# An antibody against a bacterial nucleotidyl transferase domain

The surface we are looking at belongs to a bacterial protein with a polymerase nucleotidyl transferase domain. It combines a helix bearing tryptophan, leucine and isoleucine with neighbouring strands and loops that carry charged side chains. Our binder is an antibody Fv, numbered sequentially along each chain.

The target: MTTISPKVEVSRDEIAAFCQRWQITEFALFGSILRDDFRPDSDVDVLVSFAPEAKWSLWDIIKMKEELKTKFSREVDFVEKECLRNPFRRYEILSTKQVIYAAQ

The starting antibody: VH: QVQLVQSGAEVKKPGASVKVSCKASGYTSNEYQISWVRQAPGQGIEWMGWIDFYRGGENYAQKVQGRVTMTTDRSTSTAYMDLRSLRSDDTAVYYCARANVQLSGGRYTEDLLYVWGQGTTVTVSS VL: DVVMTQSPLSLPVTLGQPASISCRSSQSLDKFELLFGLNWFQQRPGQSPRRLIYKVSNRDSGVPDRFSGSGSGTDFTLKISRVEAEDVGFYYCMQGVGEKYTFGGGTKVEIK

This is the structural model for those sequences.
Amino acid sequence: MTTISPKVEVSRDEIAAFCQRWQITEFALFGSILRDDFRPDSDVDVLVSFAPEAKWSLWDIIKMKEELKTKFSREVDFVEKECLRNPFRRYEILSTKQVIYAAQ
Amino acid sequence: QVQLVQSGAEVKKPGASVKVSCKASGYTSNEYQISWVRQAPGQGIEWMGWIDFYRGGENYAQKVQGRVTMTTDRSTSTAYMDLRSLRSDDTAVYYCARANVQLSGGRYTEDLLYVWGQGTTVTVSS
Amino acid sequence: DVVMTQSPLSLPVTLGQPASISCRSSQSLDKFELLFGLNWFQQRPGQSPRRLIYKVSNRDSGVPDRFSGSGSGTDFTLKISRVEAEDVGFYYCMQGVGEKYTFGGGTKVEIK
């Protein structure tokens, strides 16, 4: 079992299956999970991109977030790359992310 | 703070259509859901459907499916509910309510119906 | 579809006394990881509904601590520990399972 980070008990296989079910083409970690200031009560920040044909509603986004919350046993900041509109925040996240899953 | 402001009261005849608007003002995000409910005089609350300002997700209550169309205008942060083939039992106060808001930093919430519009009275009489 | 049944339909209470409103769903709400049970709304006379309780037991901002929610499975309760005059109105439970919102029939709280 290969975990996605030494700080959490989530395998790469679990994330790959999640991404395949939800038509996610890229799944990345960002934020404090990648740093030394990650605490036992810290949220997990995830960045996703969907396949162009995905037709998810906001209810589906909430379902995805809740599945990840269960897997990580903590709150999850679920962020969609195409919904990042602040150029400074977008650049910071994209330049510091760690990709966990990428389709093909 | 988010406010939902609805269009004014309407008086319609049976067989006509009504289109109610719901505009979000104050602090707002680009991704959220608007639900529509109605309350006939002296009656409880009946859910009619929702539409989102995301990828156009929508879901209609079976009782009104086929007679209702919900649309959005992202540029004005306005949702619309169009109810056709009006009958006298469509007389009600129609409310919009907001759910599933995207917060600062791209975080989605699962807040259901946490903010409500003021209501729009629709009277259907001959 | 999930059916929500409230009881009582009418609840006359004495000021300062506790009140309890029951809501029962036709199927368990425990198994839905994404939506956490029951919400409670208050509608004062002539006003829009206002959310009081979300996810079974969480009070909304500005809701007095005399309101509390509890329950699991199919059985849920809204309690008012000490009824005040401003608590008069209708109370509704609501669930969002299956991406549909289903309201209970309502409970009228009034001072006797």

All the structures and binding effects we discuss come from calculation, with no measurement behind them. Each candidate is built on the best design so far, the baseline, and compared with it.

## The helix around Trp59

We begin with heavy-chain S104E and light-chain E99P. Ser104 has no steady contact, while Glu99 lies against target Trp59 and pairs with Lys63, close to Asp60.

Predicted affinity is higher, and both mutations enter the baseline. Pro99 keeps the Trp59 contact, and Glu104 has no steady partner in this model. Removing a negative charge near Asp60 may outweigh the lost salt bridge, though we cannot separate the two mutations.

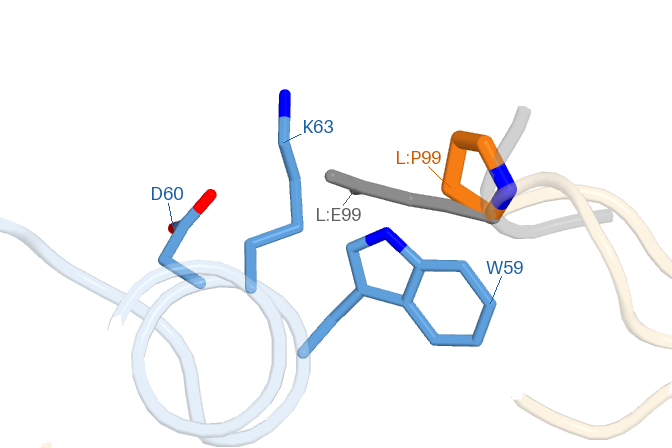
Light-chain E99P beside target Trp59, Asp60 and Lys63, with the old side chain gray, the new one orange and the target's residues blue. These views use one predicted model apiece and draw its polar contacts as dashes; the discussion ignores those that don't recur across predictions.

Next come heavy-chain N30Y/N100W/Y108L and light-chain N58E. Tyr108 rests on target Leu58 and Ile61, Asn100 grazes the same helix, and the other two have no steady contact in the baseline.

This candidate is expected to be a stronger binder, and we carry all four forward. Leu108 fits against target Ile61, Ile62 and Lys65, and Tyr30 against Arg85, while Trp100 and Glu58 find no steady partner. Better nonpolar packing is a plausible explanation.

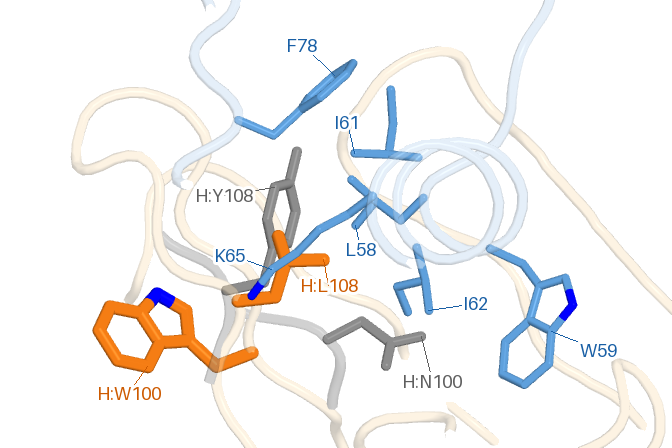
Heavy-chain Y108L/N100W with target Leu58, Trp59, Ile61, Ile62 and Lys65.

Now take heavy-chain V101I with light-chain F32G/L34F/Y101I. Light-chain Leu34 and Tyr101 both meet target Trp59, and Leu34 also reaches Glu66; the others make no steady contact.

The set ranks lower. Phe34 only brushes its partners and light-chain Ile101 loses contact, suggesting that Trp59 is less well covered.

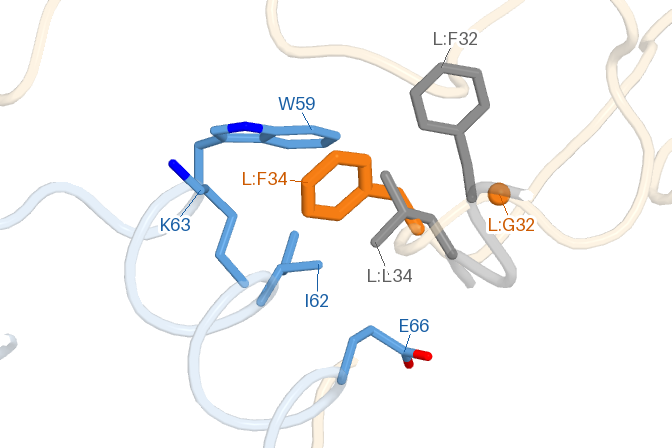
Light-chain L34F/F32G with target Trp59, Ile62, Lys63 and Glu66.

## The heavy-chain CDR3 and its surroundings

Heavy-chain G57V/E104S/L108Y, with light-chain G98D, reverses two earlier mutations. In the current baseline, Glu104 lies against target Leu84 and Arg85 and hydrogen-bonds to the backbone of Arg85 and Asn86. Leu108 sits on the helix, and the glycines skim target Ser57 and Trp59, respectively.

Predicted affinity is much lower. Val57 gains contact with Ser57 and Tyr108 returns to Leu58 and Ile61, but Ser104 loses the hydrogen bonds, and heavy-chain Glu31 loses its salt bridge to Arg85. A looser hold on that target loop probably contributes.

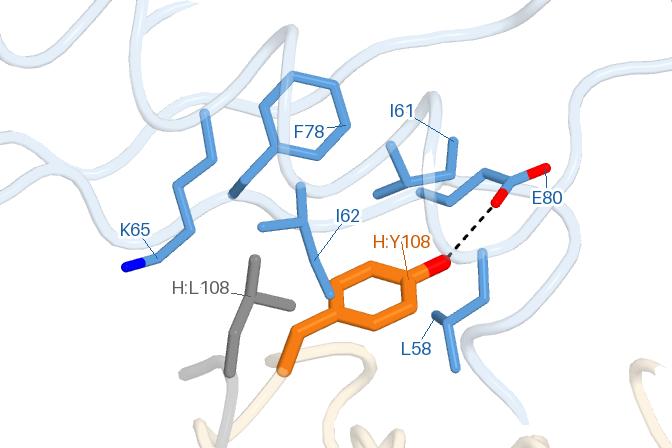
Heavy-chain L108Y among target Leu58, Ile61, Ile62 and Lys65.

Consider heavy-chain G106S with light-chain K31E. Gly106 skims the target strand from Val76 to Val79, and Lys31 has no steady contact.

The pair is expected to reduce affinity. Ser106 makes only glancing contacts, light-chain Leu34 leaves target Glu66, and heavy-chain Arg74 approaches target Arg85. That meeting of positive charges may be part of the cost.

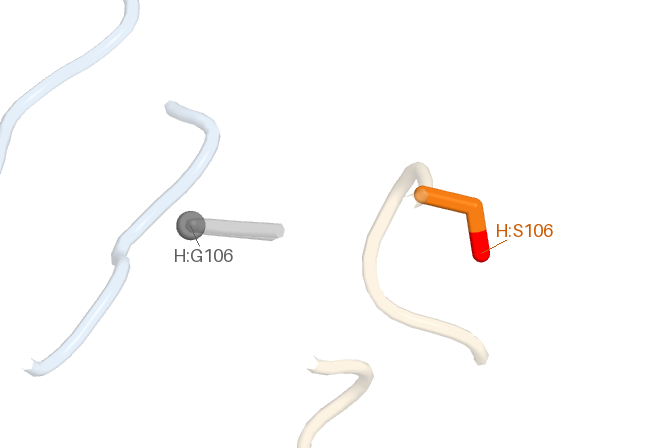
Heavy-chain G106S, with the old binder laid onto the new pose and no target residue close enough to draw.

In heavy-chain Y32F/G106P/R107K plus light-chain F32I, Gly106 changes again. Tyr32 lightly touches target Leu58, Arg107 lightly touches Asp77, and light-chain Phe32 has no steady partner.

We get a weaker predicted binder. Lys107 settles against Asp77, but heavy-chain Leu108 loses Ile62. Proline restricts the backbone and may reshape the loop.

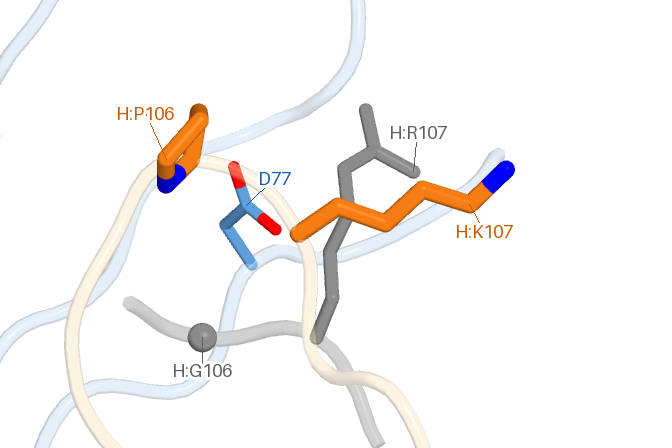
Heavy-chain G106P/R107K near target Asp77, with the old binder laid onto the new pose.

Heavy-chain A99D and light-chain F32Q replace two residues without steady target contacts.

This candidate ranks lower. Neither new residue engages the target, so the contacts leave the result unexplained.

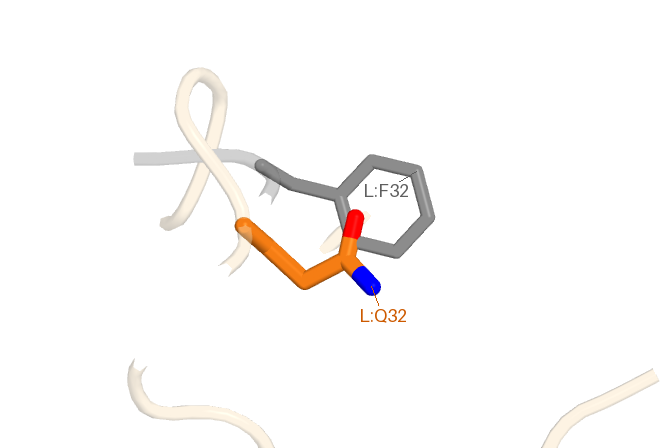
Light-chain F32Q, with no target residue close enough to draw.

## From Trp56 to Glu80, and along the helix

We turn to heavy-chain Y30M/Y32R/Y54W with light-chain F32P. Tyr54 nestles among target Trp56, Ser57, Leu58 and Ile61 and hydrogen-bonds to Glu80. Tyr30 rests on Arg85, Tyr32 grazes Leu58, and light-chain Phe32 has no steady contact.

The combination is predicted to be very damaging. Trp54 lies against target Glu82 and Cys83 instead, Met30 scarcely reaches Arg85, and heavy-chain Glu31 loses its salt bridge. Tryptophan is bulkier and lacks the hydroxyl, so it may not fit the tyrosine's site.

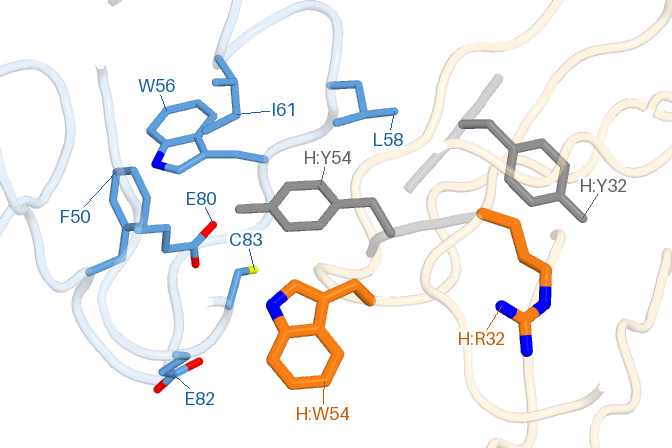
Heavy-chain Y54W/Y32R with target Trp56, Leu58, Ile61, Glu80, Glu82 and Cys83.

Heavy-chain G57D/L108E puts acids where Gly57 skims target Ser57 and where Leu108 meets Ile61, Ile62 and Lys65.

Predicted affinity is far lower, and the model cannot place the antibody reliably. Burying a charge against isoleucines could be costly despite the nearby lysine, but that is conjecture.

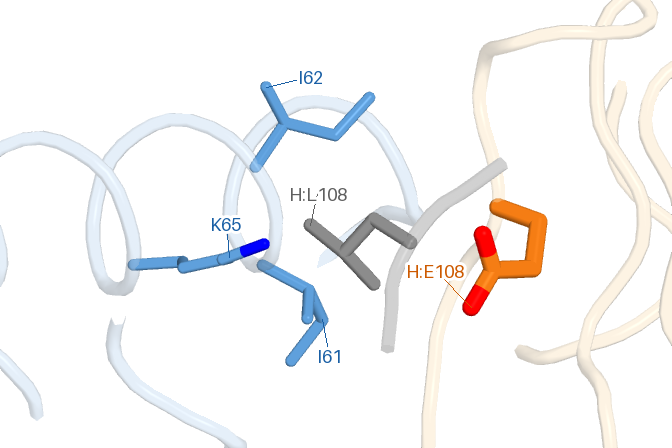
Heavy-chain L108E with target Ile61, Ile62 and Lys65, the variant laid onto the earlier design's pose.

What about heavy-chain L103N and light-chain L35H? Leu103 sits against target Ile61 and Cys83, while Leu35 just reaches Glu66.

The result is expected to be a weaker binder. Asn103 keeps only a faint touch on Cys83, although heavy-chain Gln102 now packs there, and His35 brushes Lys65. A polar amide probably suits this nonpolar spot less well.

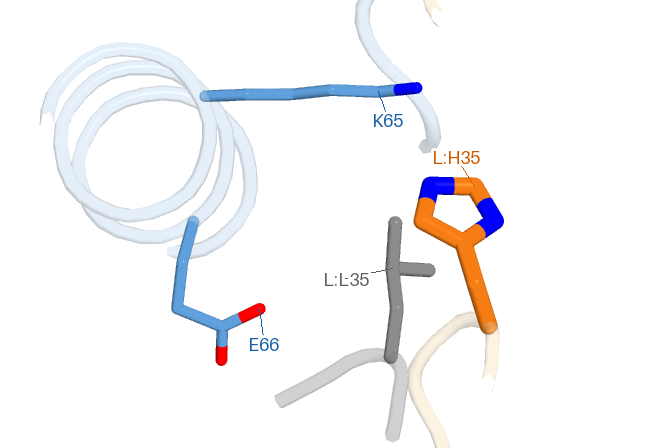
Light-chain L35H beside target Lys65 and Glu66.

Next is heavy-chain D52Y/V101Y/G106V with light-chain Y101I. Asp52 hydrogen-bonds to the backbone of target Leu58, Val101 has no steady partner, Gly106 skims the strand, and light-chain Tyr101 meets Trp59.

It ranks far lower, with no trustworthy arrangement of the complex. Replacing a small hydrogen-bond acceptor with a large ring could disrupt the fit at Leu58, but any of the four may contribute.

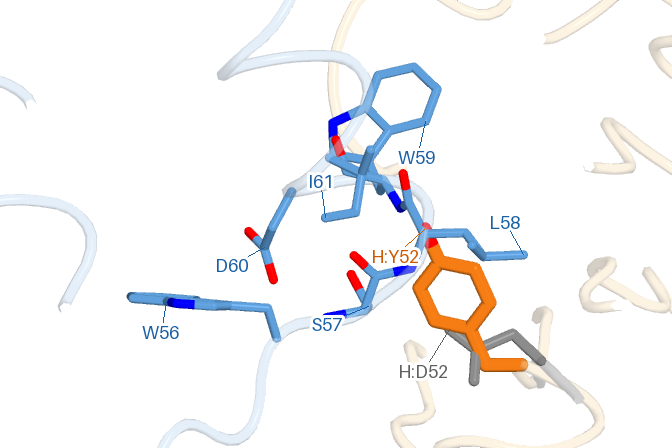
Heavy-chain D52Y near target Ser57, Leu58 and Trp59, the variant laid onto the earlier design's pose.

Heavy-chain Y54R/G105R/G106L comes with light-chain P99S. Tyr54 occupies its site by target Glu80, both glycines lightly touch the target around Val79, and Pro99 rests on Trp59.

These mutations are expected to reduce affinity sharply. The placement is again uncertain, so we can only suspect the lost aromatic packing and the crowding where the glycines were.

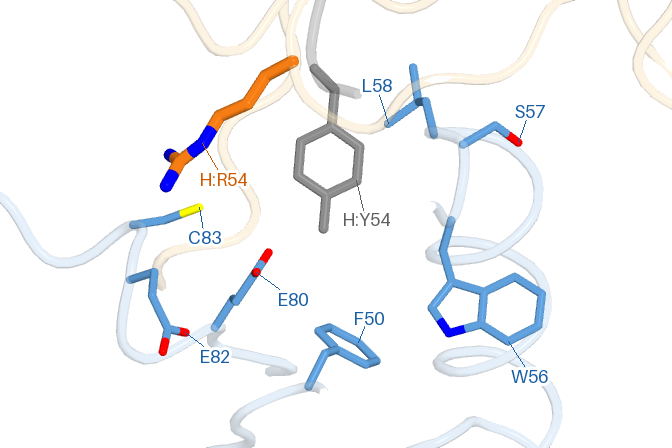
Heavy-chain Y54R with target Trp56, Leu58, Glu80 and Glu82.

## Polar contacts and the CDR3 of the light chain

Heavy-chain R55N/E104D shortens two side chains. Arg55 pairs with target Glu80 and hydrogen-bonds to the backbone of Ala54, while Glu104 holds the loop around Arg85.

We see much lower predicted affinity. Asn55 bonds to the backbone of target Trp56 but gives up the salt bridge, and Asp104 hardly reaches the loop. Aspartate preserves the charge, so length seems to matter at heavy-chain 104, though the loss at 55 could also explain the result.

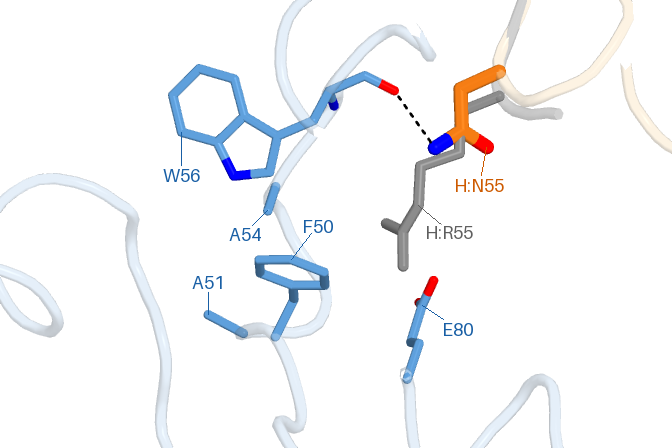
Heavy-chain R55N with target Ala54, Trp56 and Glu80.

Now we pair heavy-chain Y30G/Y32F with light-chain G96V/P99F. Tyr30 lies on target Arg85 and Tyr32 grazes Leu58; Pro99 packs against Trp59, which Gly96 only brushes.

This is expected to be a far weaker binder. Val96 and Phe99 both pack against Trp59, but the antibody shifts. Gly30 has no contact, heavy-chain Glu31 loses its bridge to Arg85, and Tyr54 leaves Ser57 and Leu58. Added bulk at Trp59 may displace the rest of the interface.

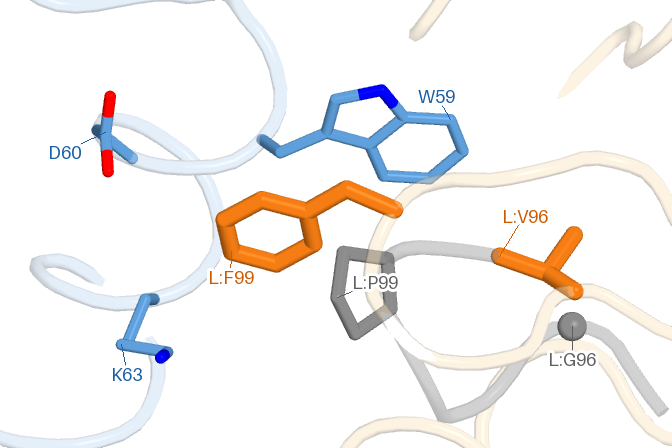
Light-chain P99F/G96V with target Trp59, Asp60 and Lys63.

Heavy-chain Y54P joins light-chain L34Y/L35R/G98D. Tyr54 links the target helix to Glu80, Leu34 meets Trp59 and Glu66, and Leu35 and Gly98 skim Glu66 and Trp59, respectively.

The set is predicted to be strongly damaging. Tyr34 and Arg35 meet target Ile62, but Pro54 makes no steady contact, and heavy-chain Arg55 loses its bond to Ala54. Proline probably cannot fill the space that tyrosine leaves.

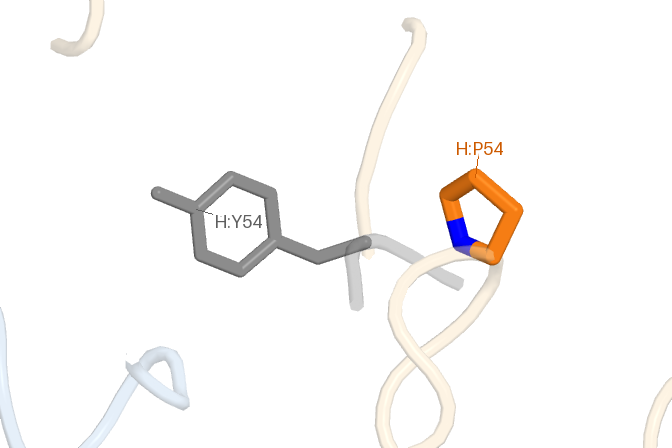
Heavy-chain Y54P, with the old binder laid onto the new pose and no target residue close enough to draw.

## What this surface asks of a binder

Our best design is the second candidate, carrying heavy-chain N30Y/N100W/S104E/Y108L and light-chain N58E/E99P. Its predicted affinity is far higher than at the start, with moderate confidence in the modelled interface.

Its sequence: VH: QVQLVQSGAEVKKPGASVKVSCKASGYTSYEYQISWVRQAPGQGIEWMGWIDFYRGGENYAQKVQGRVTMTTDRSTSTAYMDLRSLRSDDTAVYYCARAWVQLEGGRLTEDLLYVWGQGTTVTVSS VL: DVVMTQSPLSLPVTLGQPASISCRSSQSLDKFELLFGLNWFQQRPGQSPRRLIYKVSERDSGVPDRFSGSGSGTDFTLKISRVEAEDVGFYYCMQGVGPKYTFGGGTKVEIK

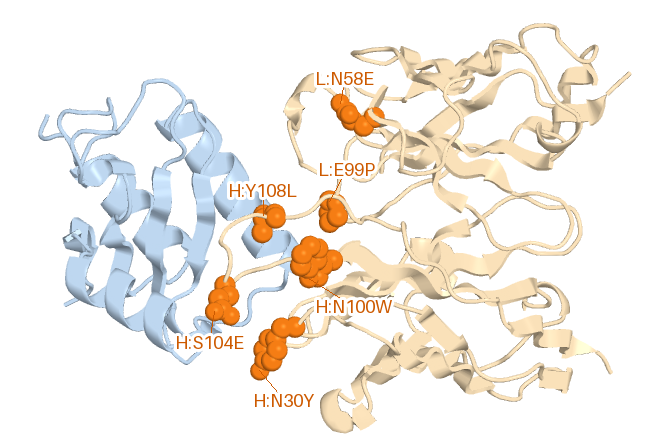
The whole final complex, with the target pale blue, the binder pale orange and side chains that differ from the start as orange spheres.

Since mutations always came in groups, individual preferences remain inferences. On the target helix, the predictions favor nonpolar cover: heavy-chain Leu103 and Leu108 on Ile61, and heavy-chain Trp50 with light-chain Leu34, Phe36, Pro99 and Tyr101 around Trp59.

In the heavy chain, they favor tyrosine at 54, whose ring packs while its hydroxyl reaches target Glu80, flanked by a small hydrogen-bond acceptor at 52 and a long positive side chain at 55. Around target Arg85, they favor heavy-chain Tyr30 for packing, Glu31 for a salt bridge, and Glu104 for its reach to the backbone.

They argue against replacing heavy-chain Tyr54 or Gly106, putting polar groups on the target's isoleucines, shortening the charged contacts, or crowding Trp59 at the expense of the hold on Arg85.